The target is NADH-quinone oxidoreductase subunit F from Eubacteriales.

Target sequence: MAKISVEVCAGTHCVMMGSMNIIDAVHSLQELHTAHKPACEVEVVAIPCTLMCKHEEKEGPFVRVNGKLIEQAESEAVMAAIMDACIGGETA

Starting minibinder sequence: GLIEEVYDRLIEAFKKADGNMEEFKKEANKILDEAEKKLSEKEMFVLLAFLADMMVKLGKAVEKGDLDKAIELFEKMKEKHLERFEEYKKAMNN

Structure prediction before any mutation:
Amino acid sequence: MAKISVEVCAGTHCVMMGSMNIIDAVHSLQELHTAHKPACEVEVVAIPCTLMCKHEEKEGPFVRVNGKLIEQAESEAVMAAIMDACIGGETA
Amino acid sequence: GLIEEVYDRLIEAFKKADGNMEEFKKEANKILDEAEKKLSEKEMFVLLAFLADMMVKLGKAVEKGDLDKAIELFEKMKEKHLERFEEYKKAMNN
């Protein structure tokens, strides 16, 4: 079973820009998977602020899906990245 | 196709629930149990991922009392999801 790691920046700035909505969507997916036997297992963690918006002039929210950075993340883009990872976007 | 039928049933269940997200979730799970029997594990994962995001957005719209807007959103996202689903079907067959 493939495992997909989602890291969501939980710094104050990212939360103000909507990173909690992203966490909520991934949690909702985990709930549905409990009922319907998942093809892939998804983990989500909130991580400390990376300061990308201050030091690298990047704009949040910041999310990593299996290490791949998404800037200005929205829940739809994060879910698409999760789907890509599960379906075969990570094949070597 | 099957996915479009699933979305149509989900939208009708949402309308019947009339703002009761617990009732909608209960009916949605029944619909998804039937779909699971007909879809591959990866197809089911994609469907659930689309719906997980949808359910958060619908719940927030219902919480604010914007049921008509929630229905409109559900129908708009159905169209987008059907297009994205076709893309994932190609990936699944690789």
């Amino acid at each position: 079973m493939a495992k997909i790691s989602v890291e969501v920046c939980a710094g104050t700035h990212c939360v103000m820009m909507g990173s909690m909505n992203i966490i909520d969507a991934v949690h909702s997916l985990q709930e549905l998977h409990t009922a319907h036997k998942p093809a892939c297992e998804v983990e989500v963690v909130a991580i400390p602020c990376t300061l990308m918006c201050k030091h690298e002039e990047k704009e949040g929210p910041f999310v990593r899906v299996n290490g791949k950075l998404i800037e200005q993340a929205e829940s739809e883009a994060v879910m698409a990245a999760i789907m890509d990872a599960c379906i075969g976007g990570e094949t070597a | 196709g099957l996915i479009e039928e699933v979305y149509d049933r989900l939208i009708e269940a949402f309308k019947k629930a009339d703002g009761n997200m617990e009732e909608f979730k209960k009916e949605a799970n029944k619909i998804l149990d039937e779909a699971e029997k007909k879809l591959s594990e990866k197809e089911m994962f994609v469907l659930l991922a689309f719906l997980a995001d949808m359910m958060v957005k619908l719940g927030k719209a219902v919480e604010k009392g914007d049921l008509d807007k929630a229905i409109e959103l559900f129908e708009k996202m159905k169209e987008k999801h059907l297009e994205r689903f076709e893309e994932y079907k190609k990936a699944m067959n690789n």

All structures and binding outcomes described here are predicted by computer, and none is measured in a laboratory.

Q: Round 1 changes the binder's phenylalanine 45 to glutamate, in helix 3. How does this compare with the starting design?

A: It is predicted to bind better and becomes the current lead. Phe45 lies against the target's His33, Cys40, Val42, Ile82 and Cys86. Glu45 gives up Val42 and Ile82 but hydrogen bonds to the target's His33 and the backbone of Ala39. The binder's Ala49 also loses touch with the target's Leu29. The site around position 45 seems polar enough that hydrogen bonds repay the lost packing.

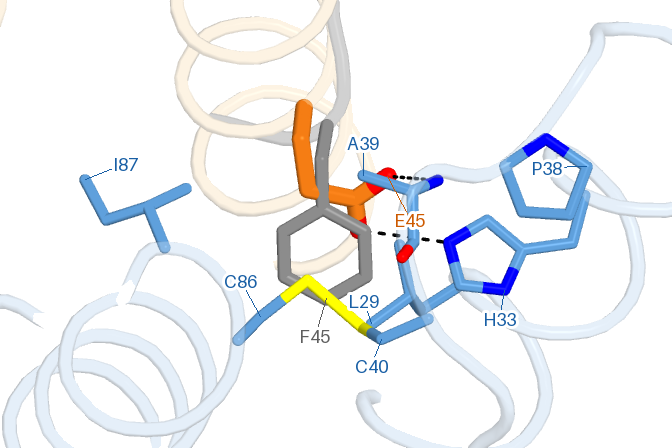
Phenylalanine 45 to glutamate, with the old side chain gray, the new one orange, and target residues including His33, Ala39 and Cys86 blue. In every panel, a dashed line is a polar contact in that particular model; the description keeps to bonds found in a majority of the models.

Q: Round 2 takes the binder's lysine 25 to arginine in helix 2, with lysine 42 to valine and alanine 49 to tryptophan in helix 3. What happens?

A: Predicted affinity decreases, so none is kept. Arg25 gains a salt bridge with the target's Glu31, and Val42 retains contact with its Ile87. Where Ala49 touches the target's Met83, Trp49 also reaches Leu29 and Cys86. The large ring may crowd the site, but the contacts alone do not explain the decline.

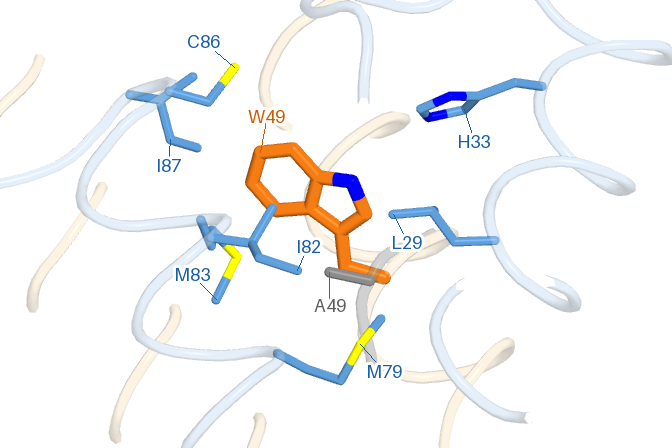
Alanine 49 to tryptophan, near the target's Leu29, Met83 and Cys86.

Q: In round 3, what comes of changing the binder's glutamate 41 to aspartate, in helix 3?

A: The substitution is predicted to be tolerated, with no clear gain, and the current lead stands. Glu41 rests against the target's Ala39, while the shorter Asp41 only grazes Lys37 and Ala39. That packing apparently contributes little.

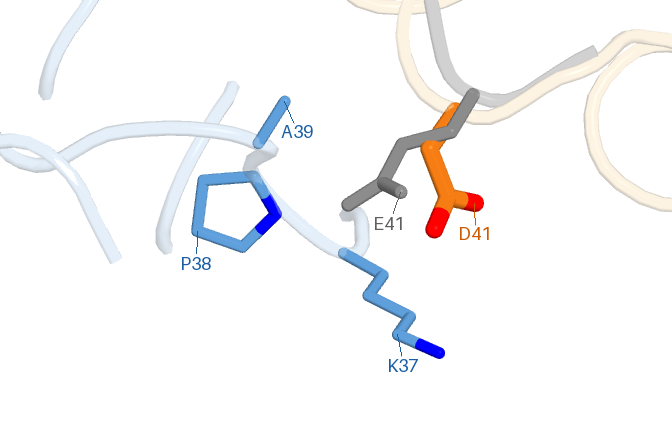
Glutamate 41 to aspartate, beside the target's Lys37, Pro38 and Ala39.

Q: Round 4 pairs glutamate 41 to aspartate with leucine 51 to valine, both in the binder's helix 3. What is the effect?

A: Predicted affinity is about the same, and neither is adopted. Asp41 again eases away from the target's Ala39, while Val51 meets its Leu32 more closely than Leu51 does. The binder's Glu45 gains contact with the target's Met83, and the binder's Tyr88 a hydrogen bond to the target's Ala80 backbone, without evident net benefit.

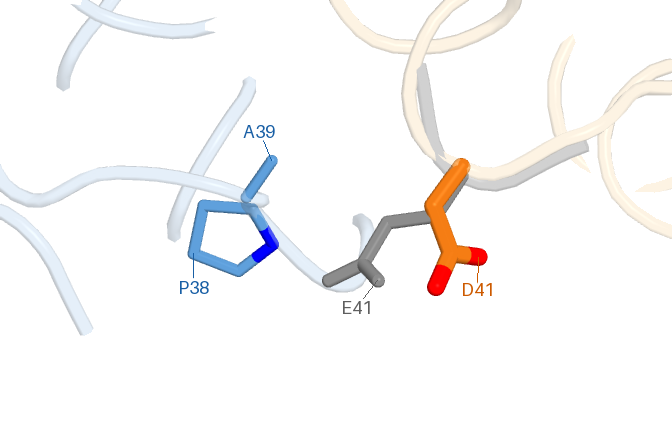
Glutamate 41 to aspartate, with the target's Pro38 and Ala39.

Q: Round 5 combines the binder's aspartate 33 to serine in helix 2 with leucine 51 to aspartate and alanine 52 to leucine in helix 3. How does it fare?

A: It is far less likely to bind, by the model, and is discarded. The variant cannot be placed reliably on the target, so its contacts are unknown. In the current lead, Asp33 hydrogen bonds to the target's His36, Leu51 lies near its Leu32, and Ala52 nestles against its Ser28 and Leu29. Bulk at 52 or a charge beside a nonpolar residue could each be responsible.

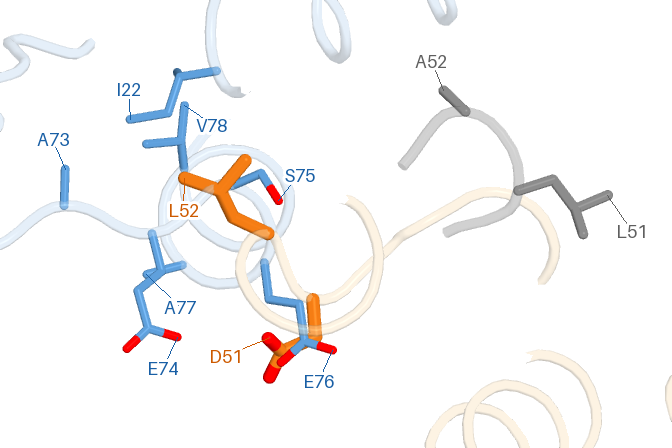
Alanine 52 to leucine and leucine 51 to aspartate, overlaid on the earlier design's pose, with target residues including Ile22, Ser75 and Glu76.

Q: What follows in round 6 from alanine 52 to glutamate and valine 56 to leucine, in the binder's helix 3?

A: The predicted effect is strongly negative, and the current lead stays. No dependable binding arrangement emerges. Before the change, the backbone of Ala52 hydrogen bonds to the target's Ser28, and Val56 leans on its Asp24. Such a close approach probably leaves little room for longer side chains, though neither substitution is tested alone.

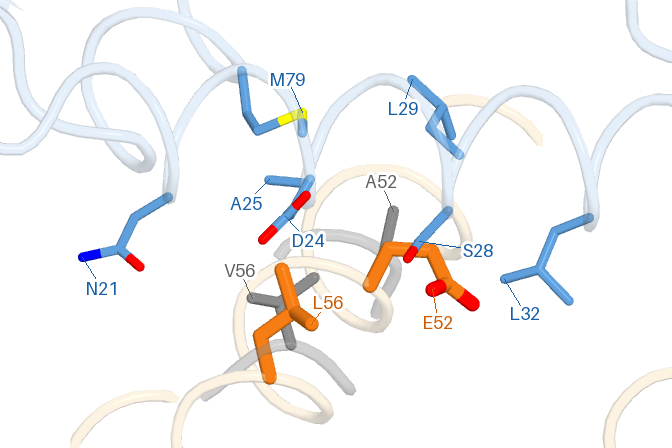
Alanine 52 to glutamate and valine 56 to leucine, with the target's Asp24, Ser28 and Leu29.

Q: Round 7 changes the binder's glutamate 41 to aspartate and lysine 60 to arginine in helix 3, and methionine 92 to isoleucine in helix 4. What is the result?

A: Predicted affinity increases, and all three enter the current lead. Asp41 now forms a salt bridge with the target's Lys37. Arg60 keeps the lysine's hydrogen bond to the target's Asn21, lies against that residue, and adds a salt bridge with its Asp24. Ile92 settles on the target's Ile87, where Met92 has no consistent partner by this stage. Charge pairing at both ends of helix 3 plausibly helps, but credit cannot be divided, and Asp41 alone is neutral in round 3.

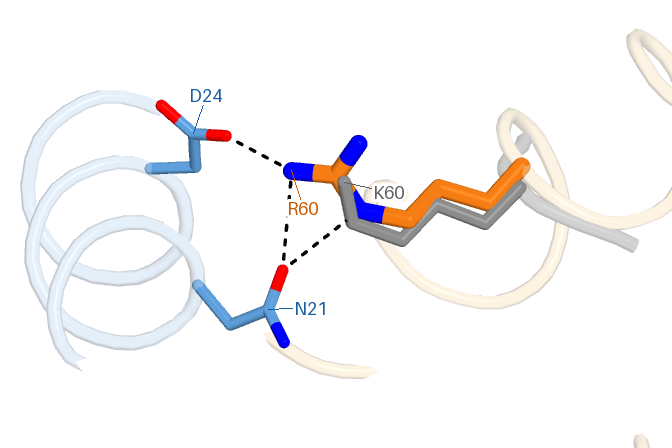
Lysine 60 to arginine, with the target's Asn21 and Asp24.

Q: Round 8 makes one substitution in the binder's helix 3, alanine 52 to valine. What does it do?

A: It is predicted to be severely damaging and is rejected. Val52 still touches the target's Ser28 and Leu29 and adds Ala25 and Met79, but the backbone hydrogen bond to Ser28 disappears. The binder's Asn29 and Val56 lose their respective contacts with the target's His36 and Asp24, and the binder's Asp53 comes close to the target's likewise negative Glu76. Even modest extra bulk here appears to push the helices out of alignment.

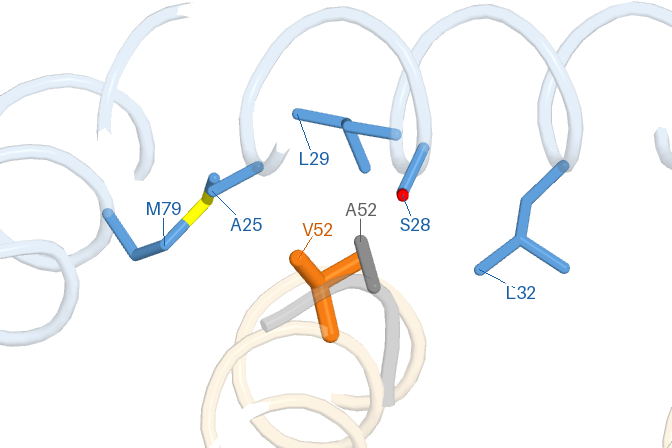
Alanine 52 to valine, among the target's Ala25, Ser28, Leu29 and Met79.

Q: How does the binder respond in round 9 to asparagine 29 to arginine, in helix 2?

A: It is predicted to bind worse, so Asn29 remains. The asparagine both touches and hydrogen bonds to the target's His36, whereas Arg29 rests on its Ala35. The longer side chain probably cannot place its polar end where the histidine needs it.

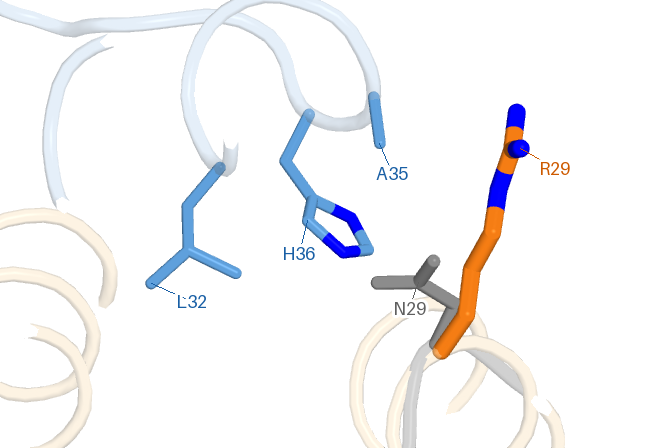
Asparagine 29 to arginine, near the target's Leu32, Ala35 and His36.

Q: Round 10 brings glutamate 5 to arginine, lysine 38 to arginine and alanine 91 to lysine, in the binder's helices 1, 2 and 4 respectively. How does it compare?

A: The set is predicted to be advantageous and is carried forward. Ala91 only brushes the target's Ile87, while Lys91 reaches a salt bridge with its Asp84. Positions 5 and 38 have no lasting target contact before or after. The new charge pair is the likeliest explanation, although it is not tested separately.

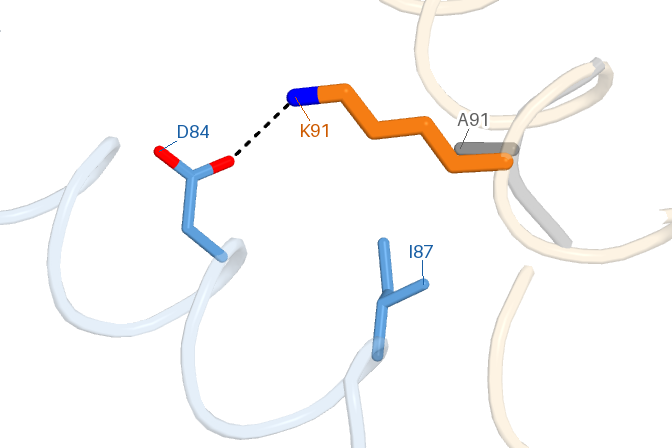
Alanine 91 to lysine, with the target's Asp84 and Ile87.

Q: In round 11, the substitution is glutamate 45 to glutamine, in the binder's helix 3. What is expected?

A: The predicted effect is negative, and Glu45 is retained. Gln45 still hydrogen bonds to the target's His33 and touches Cys86, but loses the bond to the Ala39 backbone and the packing against His33, Ala39 and Met83. Since the side chains are similar in size, the carboxylate itself seems to matter, perhaps as the better hydrogen bond acceptor.

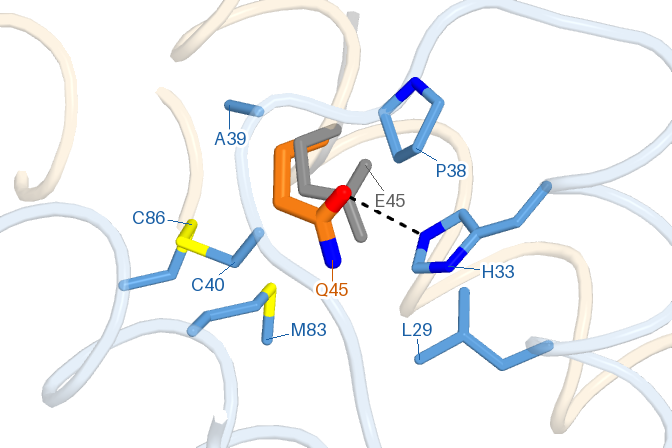
Glutamate 45 to glutamine, with the target's His33, Ala39, Met83 and Cys86.

Q: Round 12 changes the binder's leucine 48 to phenylalanine and valine 56 to serine in helix 3, and isoleucine 92 to alanine in helix 4. What happens?

A: The variant is less likely to bind, by the model, and is dropped. Phe48 touches the target's Leu32 and His36, as leucine does. Ser56 meets the target's Ala25 instead of Asp24, and Ala92 no longer reaches Ile87. Hydrogen bonds from the binder's Glu36 and Ala52 to the target's His36 and Ser28 vanish. These losses seem to outweigh gains such as a salt bridge from the binder's Lys25 to the target's Glu31.

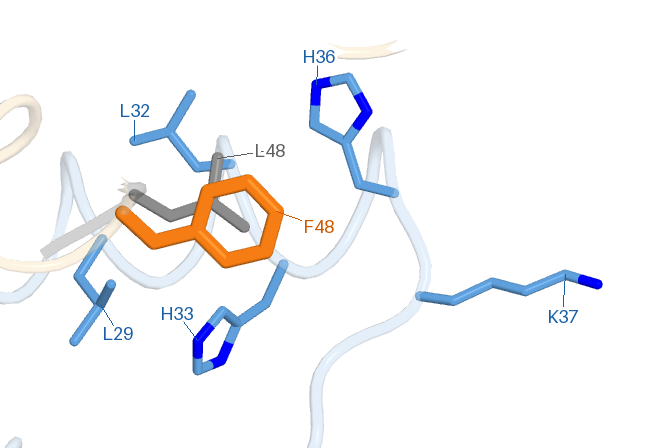
Leucine 48 to phenylalanine, near the target's Leu32, His33 and His36.

Q: What does round 13 yield with aspartate 33 to serine in the binder's helix 2 and phenylalanine 50 to leucine in helix 3?

A: This design is predicted to bind better and takes over as the current lead. Ser33 gives up the aspartate's hydrogen bond to the target's His36. Leu50 sits against the target's Met83, a contact Phe50 makes in the starting design but no longer holds. The binder's Glu45 also regains the target's Cys86. Leucine may fit the methionine better, though either substitution could contribute.

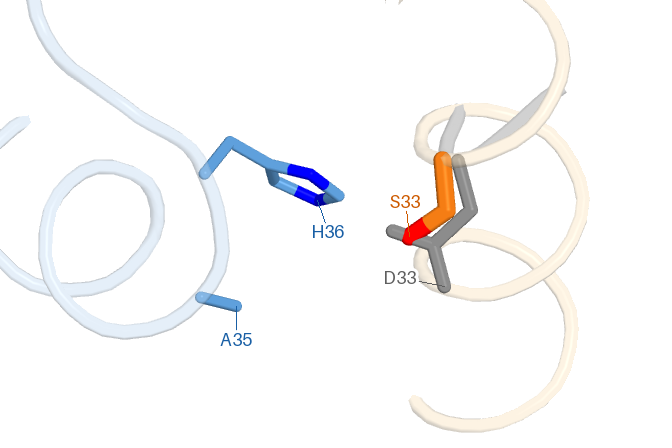
Aspartate 33 to serine, beside the target's Ala35 and His36.

Q: Round 14 takes the binder's aspartate 41 to tyrosine, in helix 3. What is the outcome?

A: Predicted affinity decreases, and Asp41 stays. Tyr41 lies against the target's Ala39 but forfeits the salt bridge with Lys37. Glutamate also touches Ala39 and fares like aspartate in round 3, which suggests that this loop prefers a negative charge to an aromatic ring.

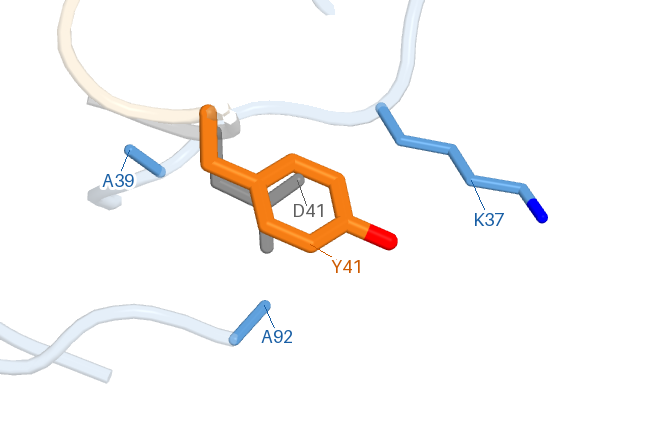
Aspartate 41 to tyrosine, with the target's Lys37 and Ala39.

Q: Round 15 combines the binder's valine 46 to leucine and alanine 52 to valine in helix 3 with arginine 84 to phenylalanine in helix 4. How does it fare?

A: It is predicted to bind far worse and is set aside, with no trustworthy pose to inspect. In the current lead, Val46 rests on the target's Met83 and Ile87, while Arg84 only skims its Ala80 and Met83. Val52 is the main suspect, given its effect alone in round 8.

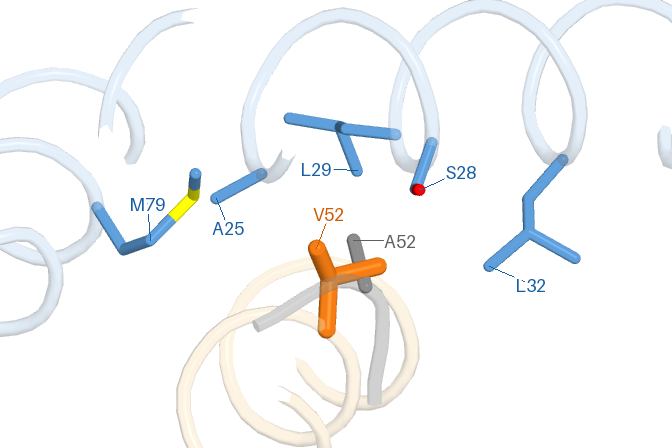
Alanine 52 to valine, with the target's Ala25, Ser28, Leu29 and Leu32.

Q: Round 16 changes the binder's lysine 16 to arginine in helix 1 and aspartate 66 to glutamate in a loop. What follows?

A: Predicted affinity is essentially unchanged, and neither is kept. Both substitutions preserve charge at positions with no persistent target contact, which probably explains the indifference.

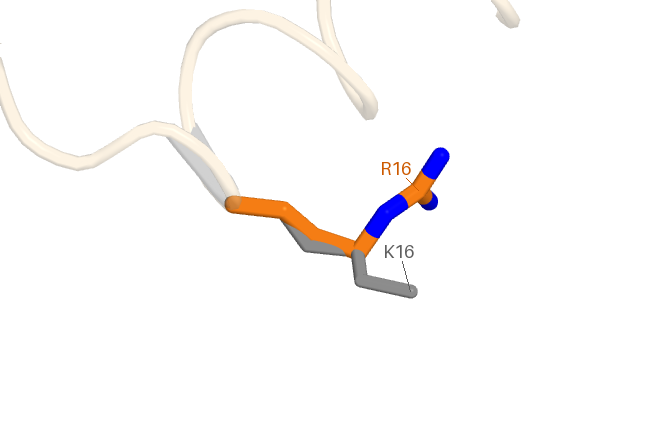
Lysine 16 to arginine, with no target residue near enough to draw.

Q: In round 17, what results from leucine 48 to valine and alanine 52 to leucine, in the binder's helix 3?

A: Predicted affinity decreases sharply, and the current lead holds. The model finds no convincing placement. Val48 might fall short of the target's Leu32 and His36, which Leu48 covers. Crowding at 52 is the more consistent explanation, since every variant that enlarges this alanine fares far worse.

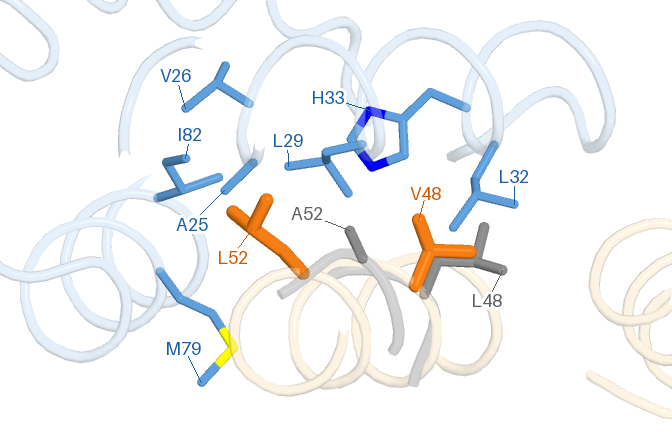
Alanine 52 to leucine and leucine 48 to valine, with target residues including Leu29, Leu32 and Met79.

Q: Round 18 changes the binder's leucine 51 to valine alone, in helix 3. What is its effect?

A: It is predicted to be tolerated, without advantage, so Leu51 remains. As in round 4, valine turns a glancing contact with the target's Leu32 into a closer one, which appears to matter little.

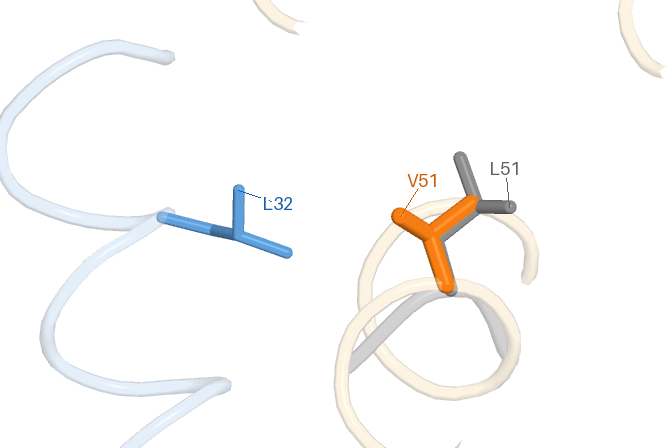
Leucine 51 to valine, beside the target's Leu32.

The best design overall is the lead from round 13, which is predicted to bind far better than the start. It carries Arg5, Ser33, Arg38, Asp41, Glu45, Leu50, Arg60, Lys91 and Ile92, and its interface is modelled with confidence.

Final sequence: GLIERVYDRLIEAFKKADGNMEEFKKEANKILSEAEKRLSDKEMEVLLALLADMMVKLGRAVEKGDLDKAIELFEKMKEKHLERFEEYKKKINN

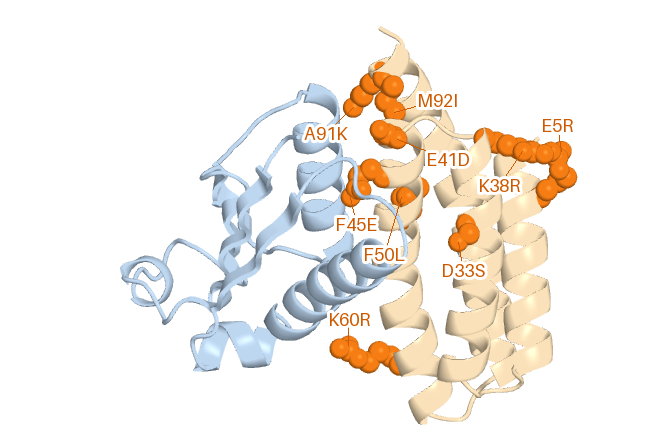
The whole final complex, with the target pale blue, the binder pale orange, and side chains that differ from the start as orange spheres.

The predictions favor a binder whose helix 3 lies close against the target. The clearest preference is for alanine at binder position 52, with its backbone hydrogen bonded to the target's Ser28. Around it, the best design uses modest nonpolar side chains: Leu48 on the target's Leu32 and His36, Val56 on its Asp24, and Val46, Ala49, Leu50 and Ile92, joined by Tyr88, over its Met83 and Ile87 patch.

At the edges, the predictions favor matched polar groups. Binder position 45 does best as glutamate, facing the target's His33 and Ala39 backbone, position 29 as asparagine at the target's His36, and position 41 as an acid near its Lys37. Positive residues at binder positions 60 and 91 pair with the target's Asp24 and Asp84, though their support comes from combined substitutions.

Above all, the predictions argue against enlarging the binder's Ala52. They also disfavor phenylalanine or glutamine at 45, arginine at 29 and tyrosine at 41, each of which offers packing but lacks a hydrogen bond or salt bridge that the favored residue makes.